# Side-chain replacements in an antibody against a winged helix-turn-helix protein

The surface this antibody covers is built from two helical stretches and their neighbouring loops. One helix offers small and aliphatic side chains beside a histidine and a glutamate, and the other presents two adjacent tryptophans and a leucine. They belong to a winged helix-turn-helix domain-containing protein from Gammaproteobacteria.

Target sequence: MKKKATPKSSQSRTKNANSVAAQHLRIEEALRANPAGLTTIELVEQYDILRPGSRINEMRWWLGMNIQSVRVSDTTAKGHSHRVVRYVLQPGKWKPSGPAGGNGV

Starting antibody Fv: VH: QVQLVQSGAEVKKPGASVKVSCKASGYTTLEYYMHWVRQAPGQRLEWMGWITMFLRTSRYSQKFQDRVTITRDTSTTTAYMELSSLRSEDTAVYYCALGPYYPPKPGLEIWGQGTMVTVSS VL: DIVMTQSPDSLAVSLGERATINCKSSQSLFHGFFNKNALAWYQQKPGQPPNLLIYWASTRASGVPDRFSGSGSGTDFTLTISSLQAEDVAVYYCHQSLYGLGTFGGGTKVEIK

In silico complex, binder last:
């Protein structure tokens, strides 16, 4: 855990660690640092993001961030598959879906 | 009270660049967007782009995206707008303006005083 | 890009009478995430920056007199000054900011008849 150090600018982070803005900041930093993307589980467990899907959707629509969803499977030791979403920040702008019934992956 | 103070007037030649600064004071956090809007004499307002002051995200108008760069310095709470390859039609007053990040709303309540940029040979 | 068209270009109204300014967008300004129209109105006097009057199409900004009202939805919007005062002589602009992008209308100059 590398959360001991306070940033030099006290204005770059909020004291309310679970506010929407604070979570958006953590997600942006996390996705920029991880070009291969992060799963919903990783965002919850490693970055303390309470509702990753909702936060990502806000960042798409409010900021125009081109965050793509990739569905991935993970298999447990007993062979059970789990479907998770991996979020990847890509170049360019978020484009609202045109197709009918378009849920992001 | 939040205030925006912009850098002084500039005179430039065609082909040069200009960088206008906008310093924000009176905010306790960086949770806002800084917008840049210009107005040529007798013309309508033109939105150029915005930057988030606490994130790294910015957006630009299609008209200006190839010539404008908006940056910020969180330690001084200052945003910058740089416009390159200046032409005479870039002569305008350039404004910075603030919008809140959360909750988002369409509306800019706080404006800088404006910076006149004159492009002449 | 979304084109914003204001009408009329100029308007002369007697003191105390109603002024009506129209703004039309080339596409709907309804934001499905917020369930509101991403439309604002500004007043600008000579030599001054714009002053926010209305946001979300019909919400009056703080300190704005209640003679100013906004209405409309989708592609058609109206700013109404119910009883024109001398201090309301200005240019008025509509502005859309759907999906983080912005476009201003061409402006409407309001004068006293």

All structures and binding effects here are predicted rather than measured. Binder residues are marked VH or VL, and numbering runs sequentially along each chain. Each step modifies the working design, meaning the best one so far.

## Step 1: VH Y101F + VH Y102F + VL F33M

Consider VH Y101F + Y102F with VL F33M: predicted affinity falls sharply. Originally, VH Y101 lies against target A21, H24, W62 and L63 and hydrogen-bonds to H24. VH Y102 meets target V20 and W62, while VL F33 covers E58, W61 and W62. The variant cannot be placed reliably, so the missing hydroxyls and the missing VL ring are all suspects.

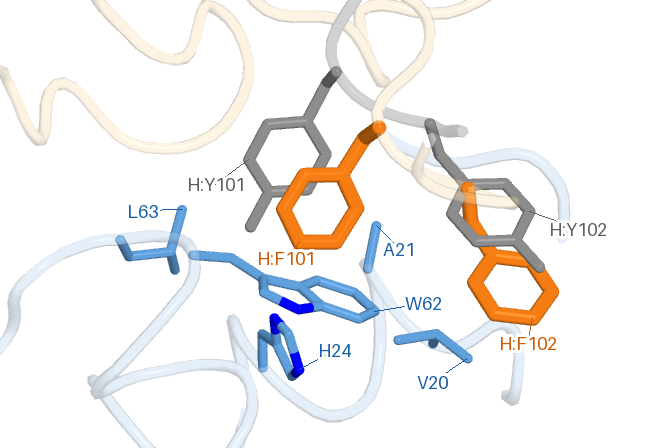
VH Y101F + Y102F near target V20, H24 and W62, with old side chains gray, new ones orange and target residues blue. Each close-up shows one of several predicted models, with close polar atoms joined by dashes; the discussion ignores those that don't recur across predictions.

## Step 2: VH L30F + L55K + Y101K

What these replacements do to modelled binding is weaken it greatly, leaving no dependable pose. In the working design, VH L30 touches target Q11, and VH L55 rests against L25, E28 and L63. Both lysines bring charge to largely nonpolar patches, which is probably costly.

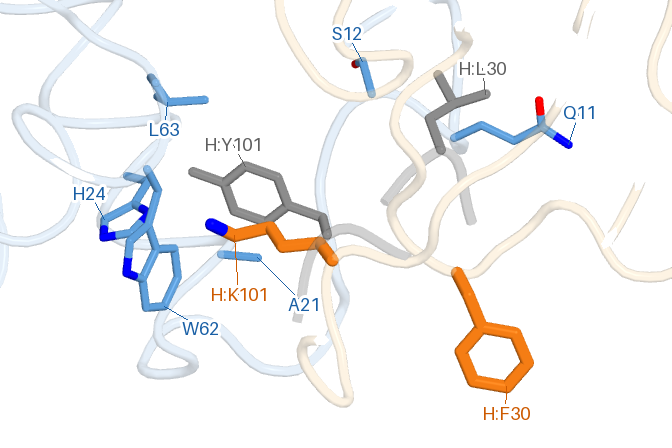
VH Y101K + L30F, laid onto the earlier design's pose, near target Q11, H24 and W62.

## Step 3: VH L30I + Y33E + F54Y

Prediction places this trio far below the working design. VH Y33 normally contacts target L63, and VH F54 contacts A21 and L25. A carboxylate or an extra hydroxyl may suit these greasy neighbours poorly, but the variant's position is too uncertain to tell.

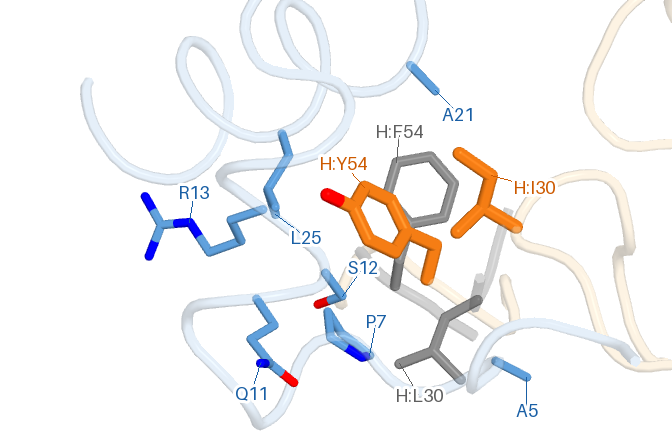
VH F54Y + L30I near target Q11, R13, A21 and L25.

## Step 4: VH L30V + Y101W

With VH L30V + Y101W, expected affinity is much lower, and no clear binding mode emerges. Tryptophan is bulkier than tyrosine and may be unable to reproduce its hydrogen bond to target H24, although the valine could contribute too.

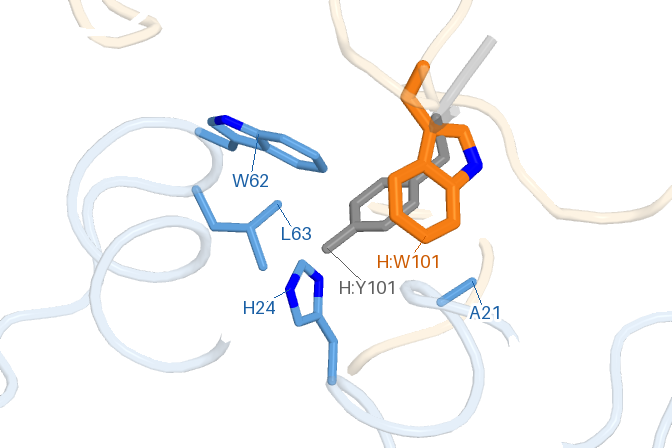
VH Y101W among target A21, H24, W62 and L63.

## Step 5: VL G100Q + L101D

VL G100Q + L101D strengthens predicted binding, and both replacements are carried forward. Neither old residue has a lasting contact with the target. The new glutamine hydrogen-bonds to the backbone of target W61 and lies against L63 and G64, while the aspartate grazes K93.

Hydrogen bonds also appear from VH Y33 and R59 to the target backbone at W62 and L63 respectively, and from VH T57 to target R32. VH R59 no longer sits near the similarly charged target K93. Added polar contacts and reduced repulsion plausibly explain the gain, which belongs to the pair.

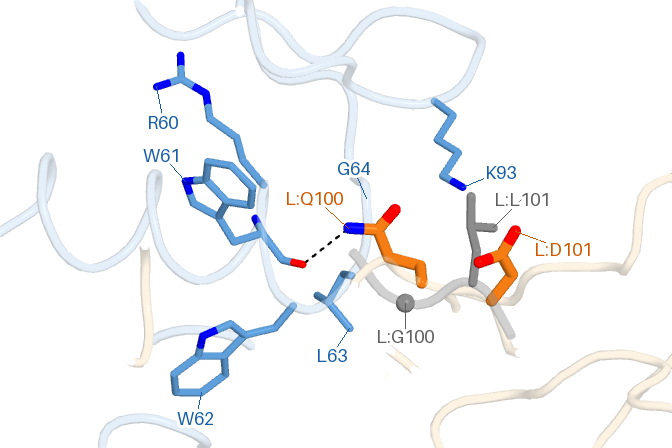
VL G100Q + L101D near target W61, L63, G64 and K93.

## Step 6: VH L30W + VL H31W

This pair ranks far below the new working design in the prediction. VH W30 keeps the leucine's contacts with target R13 but loses Q11 and a backbone hydrogen bond with S12. VL W31 only brushes target W61, where histidine fits closely. VH F54 also loses target R13, the VH T57 bond to R32 breaks, and VH R59 again approaches K93. The large rings seem to disturb the wider fit.

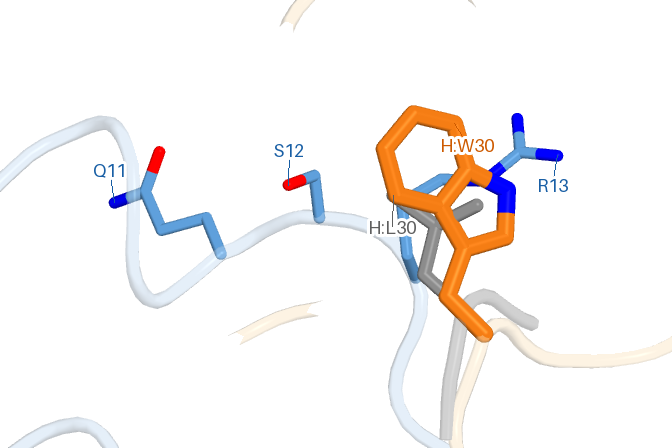
VH L30W beside target Q11, S12 and R13.

## Step 7: VH Y33R + F54N + R56S

Consider VH Y33R + F54N + R56S: computed affinity drops steeply, with no trustworthy pose. VH F54 spans target R13, T14, A21 and L25, a surface that small, polar asparagine is unlikely to cover. The hydrogen bonds from VH Y33 to target W62 and from the VH R56 backbone to E28 may suffer as well.

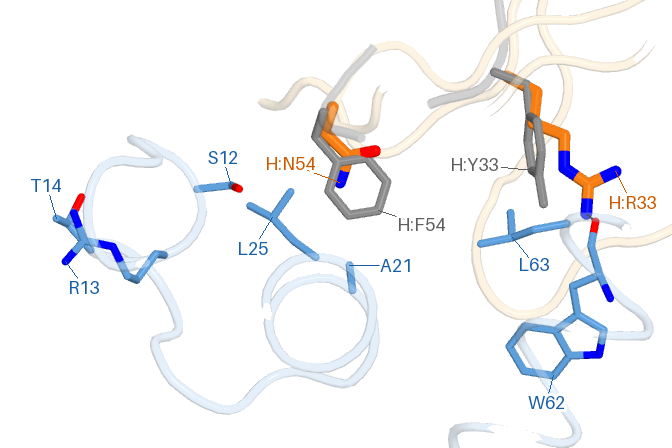
VH F54N + Y33R near target R13, A21, L25, W62 and L63.

## Step 8: VH Y27D + VH E31F + VL F33A

The predicted effect of this set is much weaker binding, and the complex is poorly defined. Beforehand, the VH Y27 backbone bonds to target Q11, and VH E31 meets T14, K15 and A21, bonding to the K15 backbone. A phenylalanine side chain cannot make that bond, and alanine at VL 33 removes the ring covering target W61 and W62. Either loss could matter.

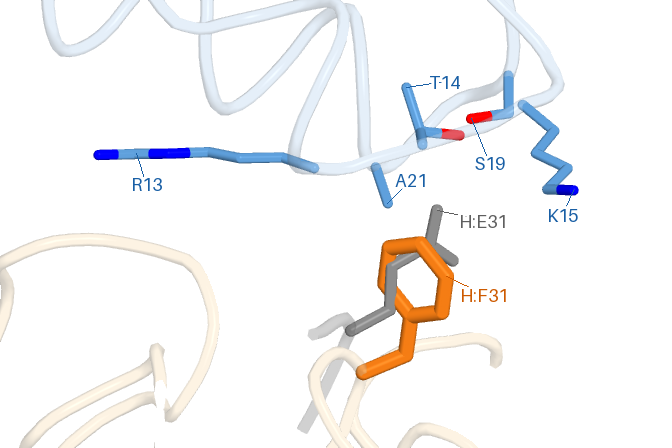
VH E31F beside target T14, K15 and A21.

## Step 9: VH L55I + Y101W

Modelling puts VH L55I + Y101W far behind the working design, without a settled pose. Isoleucine branches closer to the backbone than leucine and may fit target L25, E28 and L63 less well. Still, a second setback involving VH Y101W suggests that the site beside target H24 wants more than just an aromatic ring.

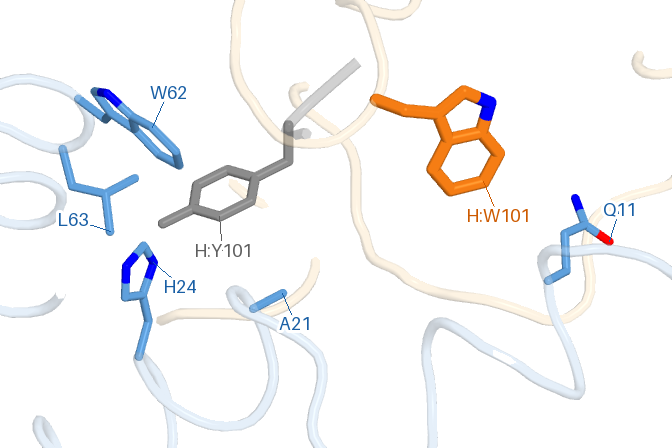
VH Y101W near target A21, H24, W62 and L63.

## Step 10: VH F54W + VH L55P + VL Y99K

With these three replacements, predicted affinity is greatly lowered and the antibody's placement becomes uncertain. VH F54 and L55 share target L25, while VL Y99 touches W61 and P96. A larger ring next to a backbone-constraining proline could distort the VH loop, though the lysine's part is unknown.

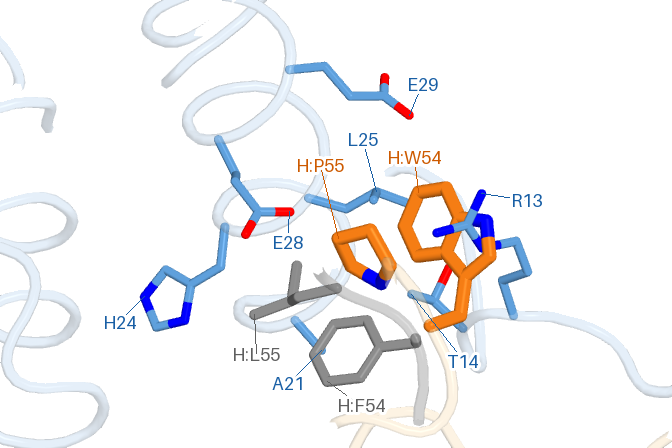
VH F54W + L55P, laid onto the earlier design's pose, near target A21, L25 and E28.

## Step 11: VH E31D + VL Y99D + VL D101L

What this combination does to computed binding is weaken it severely. Aspartate at VH 31 keeps the charge but appears too short: it loses target T14 and K15 and only skims A21. Nearby, VH T29 loses target K15, and VH L30 and F54 lose their backbone bonds to R13. VL D99 gives up target W61 and P96, while VL 101 remains marginal at K93.

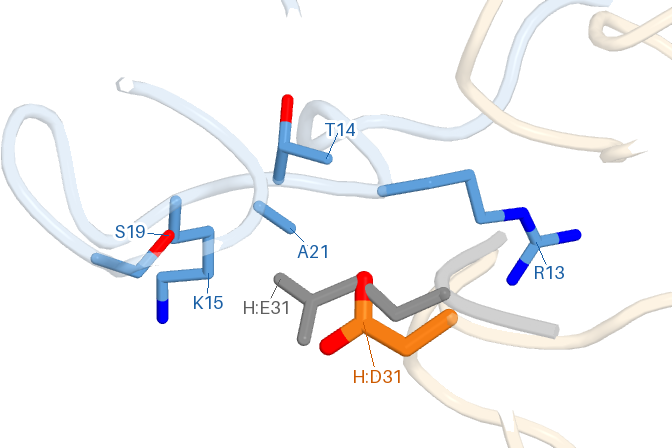
VH E31D beside target T14, K15 and A21.

## Step 12: VH T28D + Y33K

Prediction places VH T28D + Y33K about level with the working design, which stays unchanged. VH 28 is peripheral either way. Lysine at VH 33 loses the contact with target L63 but preserves the hydrogen bond to the W62 backbone, so the ring appears dispensable here.

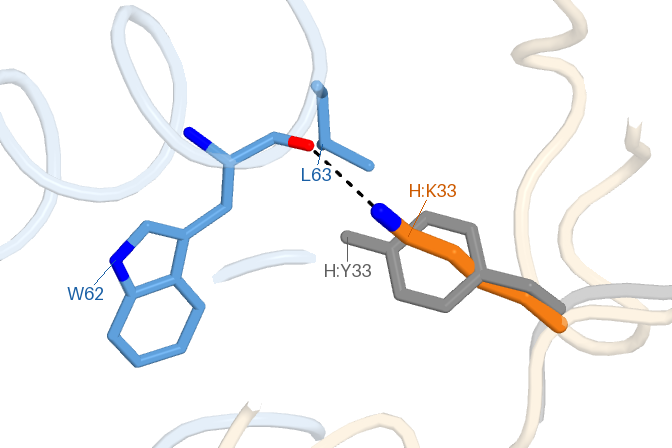
VH Y33K beside target W62 and L63.

## Step 13: VH T52V + VH L108M + VL G32P

Consider VH T52V + L108M with VL G32P: predicted affinity rises, and all three join the working design. Proline settles against target W61, where glycine has no consistent contact, and may also stiffen its loop. VH 52 still just grazes target L63, VH 108 makes no stable target contact, and VH Y33 loses its packing against L63. Proline supplies the visible gain, but its effect is not isolated.

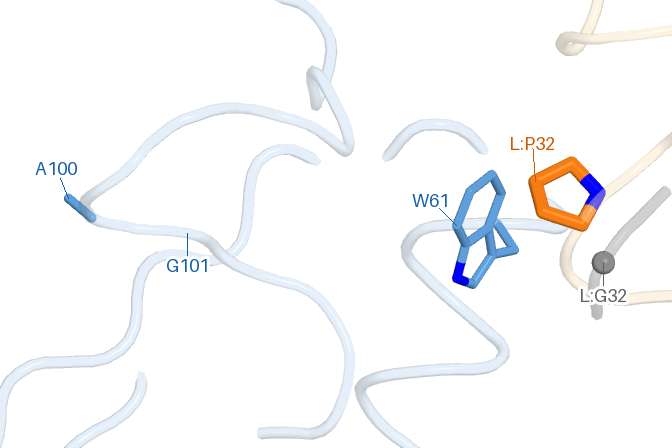
VL G32P near target W61, A100 and G101.

## Step 14: VL P32G + N35G + Y99D

These replacements leave modelled binding about as it is and are not kept. Restoring glycine loosens the contact with target W61, and VL 35 stays off the interface. VL D99 trades target W61 for K93, retaining its backbone bond to that lysine. VH V52 closes onto target L63, while VH Y101 loses A21. Either the changes compensate, or proline matters less than its contact suggests.

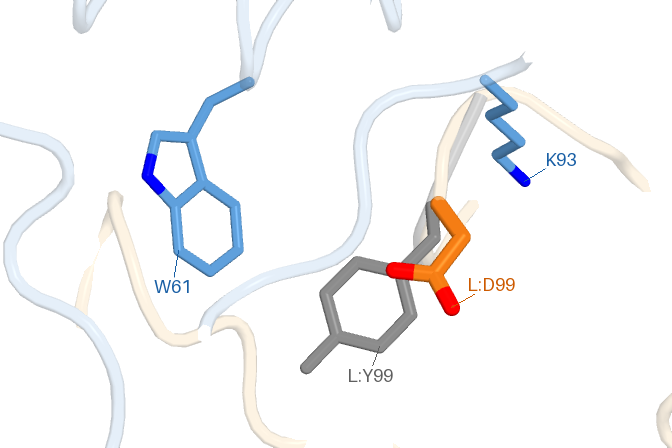
VL Y99D near target W61 and K93.

## Step 15: VH L30F + VH V52I + VL F33Y

The calculation ranks this set below the working design. VH I52 makes fuller contact with target L63, but VH F30 loses the backbone hydrogen bond with R13. VL Y33 keeps both target tryptophans while losing E58. The losses apparently outweigh the added packing.

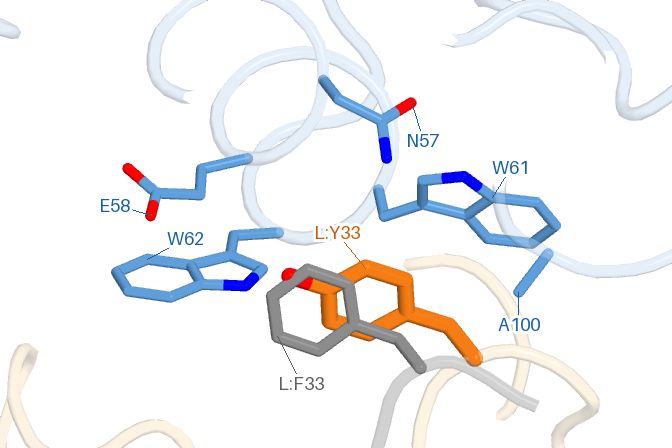
VL F33Y near target E58, W61 and W62.

## Step 16: VH T29I + VL F33I

With VH T29I + VL F33I, expected affinity falls a long way. VH 29 lets go of target T14 and K15, VL 33 keeps W61 but loses E58 and W62, and the antibody shifts. Isoleucine seems a poor substitute for a small polar residue, a broad flat ring, or both.

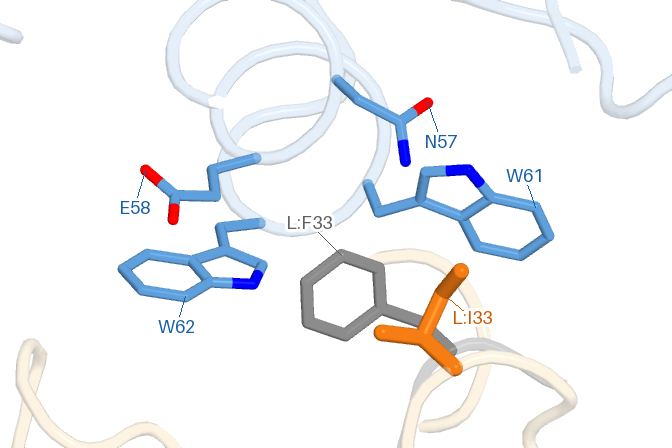
VL F33I near target E58, W61 and W62.

## Step 17: VH R59N + VL Y99V

VH R59N + VL Y99V leaves predicted binding roughly unchanged and is not adopted. VH 59 exchanges hydrogen bonds to the backbone of target L63 and G64 for one to K93. VL 99 loses target W61 and K93, and VL Q100 loses its contacts with W61, L63 and G64. New packing of VH V52 and T57 against target L63 may help compensate.

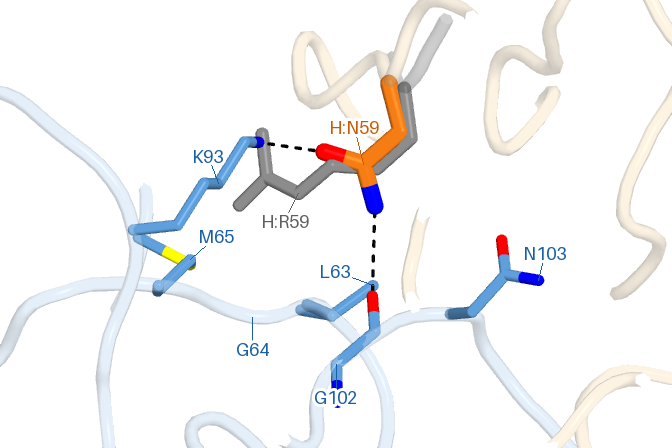
VH R59N near target L63, G64 and K93.

## The final design

The best design is the one from step 13, carrying VH T52V + L108M and VL G32P + G100Q + L101D. It is predicted to bind far better than the starting antibody, with a confidently modelled interface.

Final sequence: VH: QVQLVQSGAEVKKPGASVKVSCKASGYTTLEYYMHWVRQAPGQRLEWMGWIVMFLRTSRYSQKFQDRVTITRDTSTTTAYMELSSLRSEDTAVYYCALGPYYPPKPGMEIWGQGTMVTVSS VL: DIVMTQSPDSLAVSLGERATINCKSSQSLFHPFFNKNALAWYQQKPGQPPNLLIYWASTRASGVPDRFSGSGSGTDFTLTISSLQAEDVAVYYCHQSLYQDGTFGGGTKVEIK

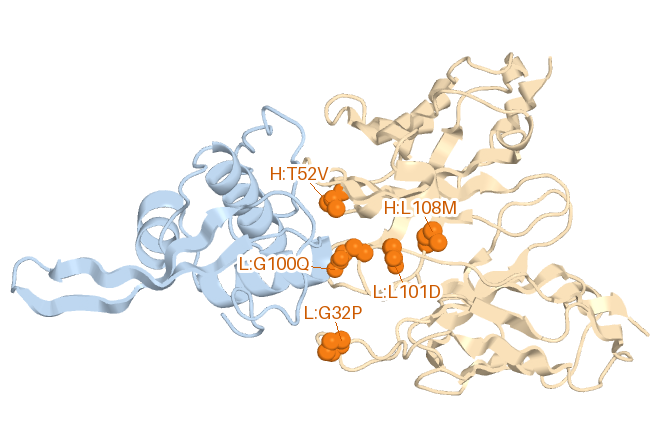
The final complex, with the target pale blue, the binder pale orange and side chains that differ from the start as orange spheres.

## What this target wants from a binder

The predictions favor aromatic cover for target W61 and W62. That means phenylalanine at VL 33 and tyrosine at VH 101, which also hydrogen-bonds to target H24, supported by VL F34 and VH Y102. The patch around target A21, L25 and L63 suits the hydrophobic VH F54 and L55. Along target R13 to K15, the models prefer VH T29, L30 and a full-length glutamate at VH 31, while VH T57 offers a hydroxyl to target E28 and R32.

The predicted gains come from sets that give idle VL positions a contact: glutamine at VL 100 with aspartate at 101, and proline at VL 32 alongside two VH replacements. VH 33, VH 59 and VL 99 tolerate some changes, apparently when a hydrogen bond survives or other contacts compensate.

The predictions argue against replacing VH Y101, VH L30 or VL F33, shortening VH E31, or putting polar residues or proline into the VH F54 and L55 pair. Because every step combines replacements, these are recurring patterns rather than isolated effects of single residues.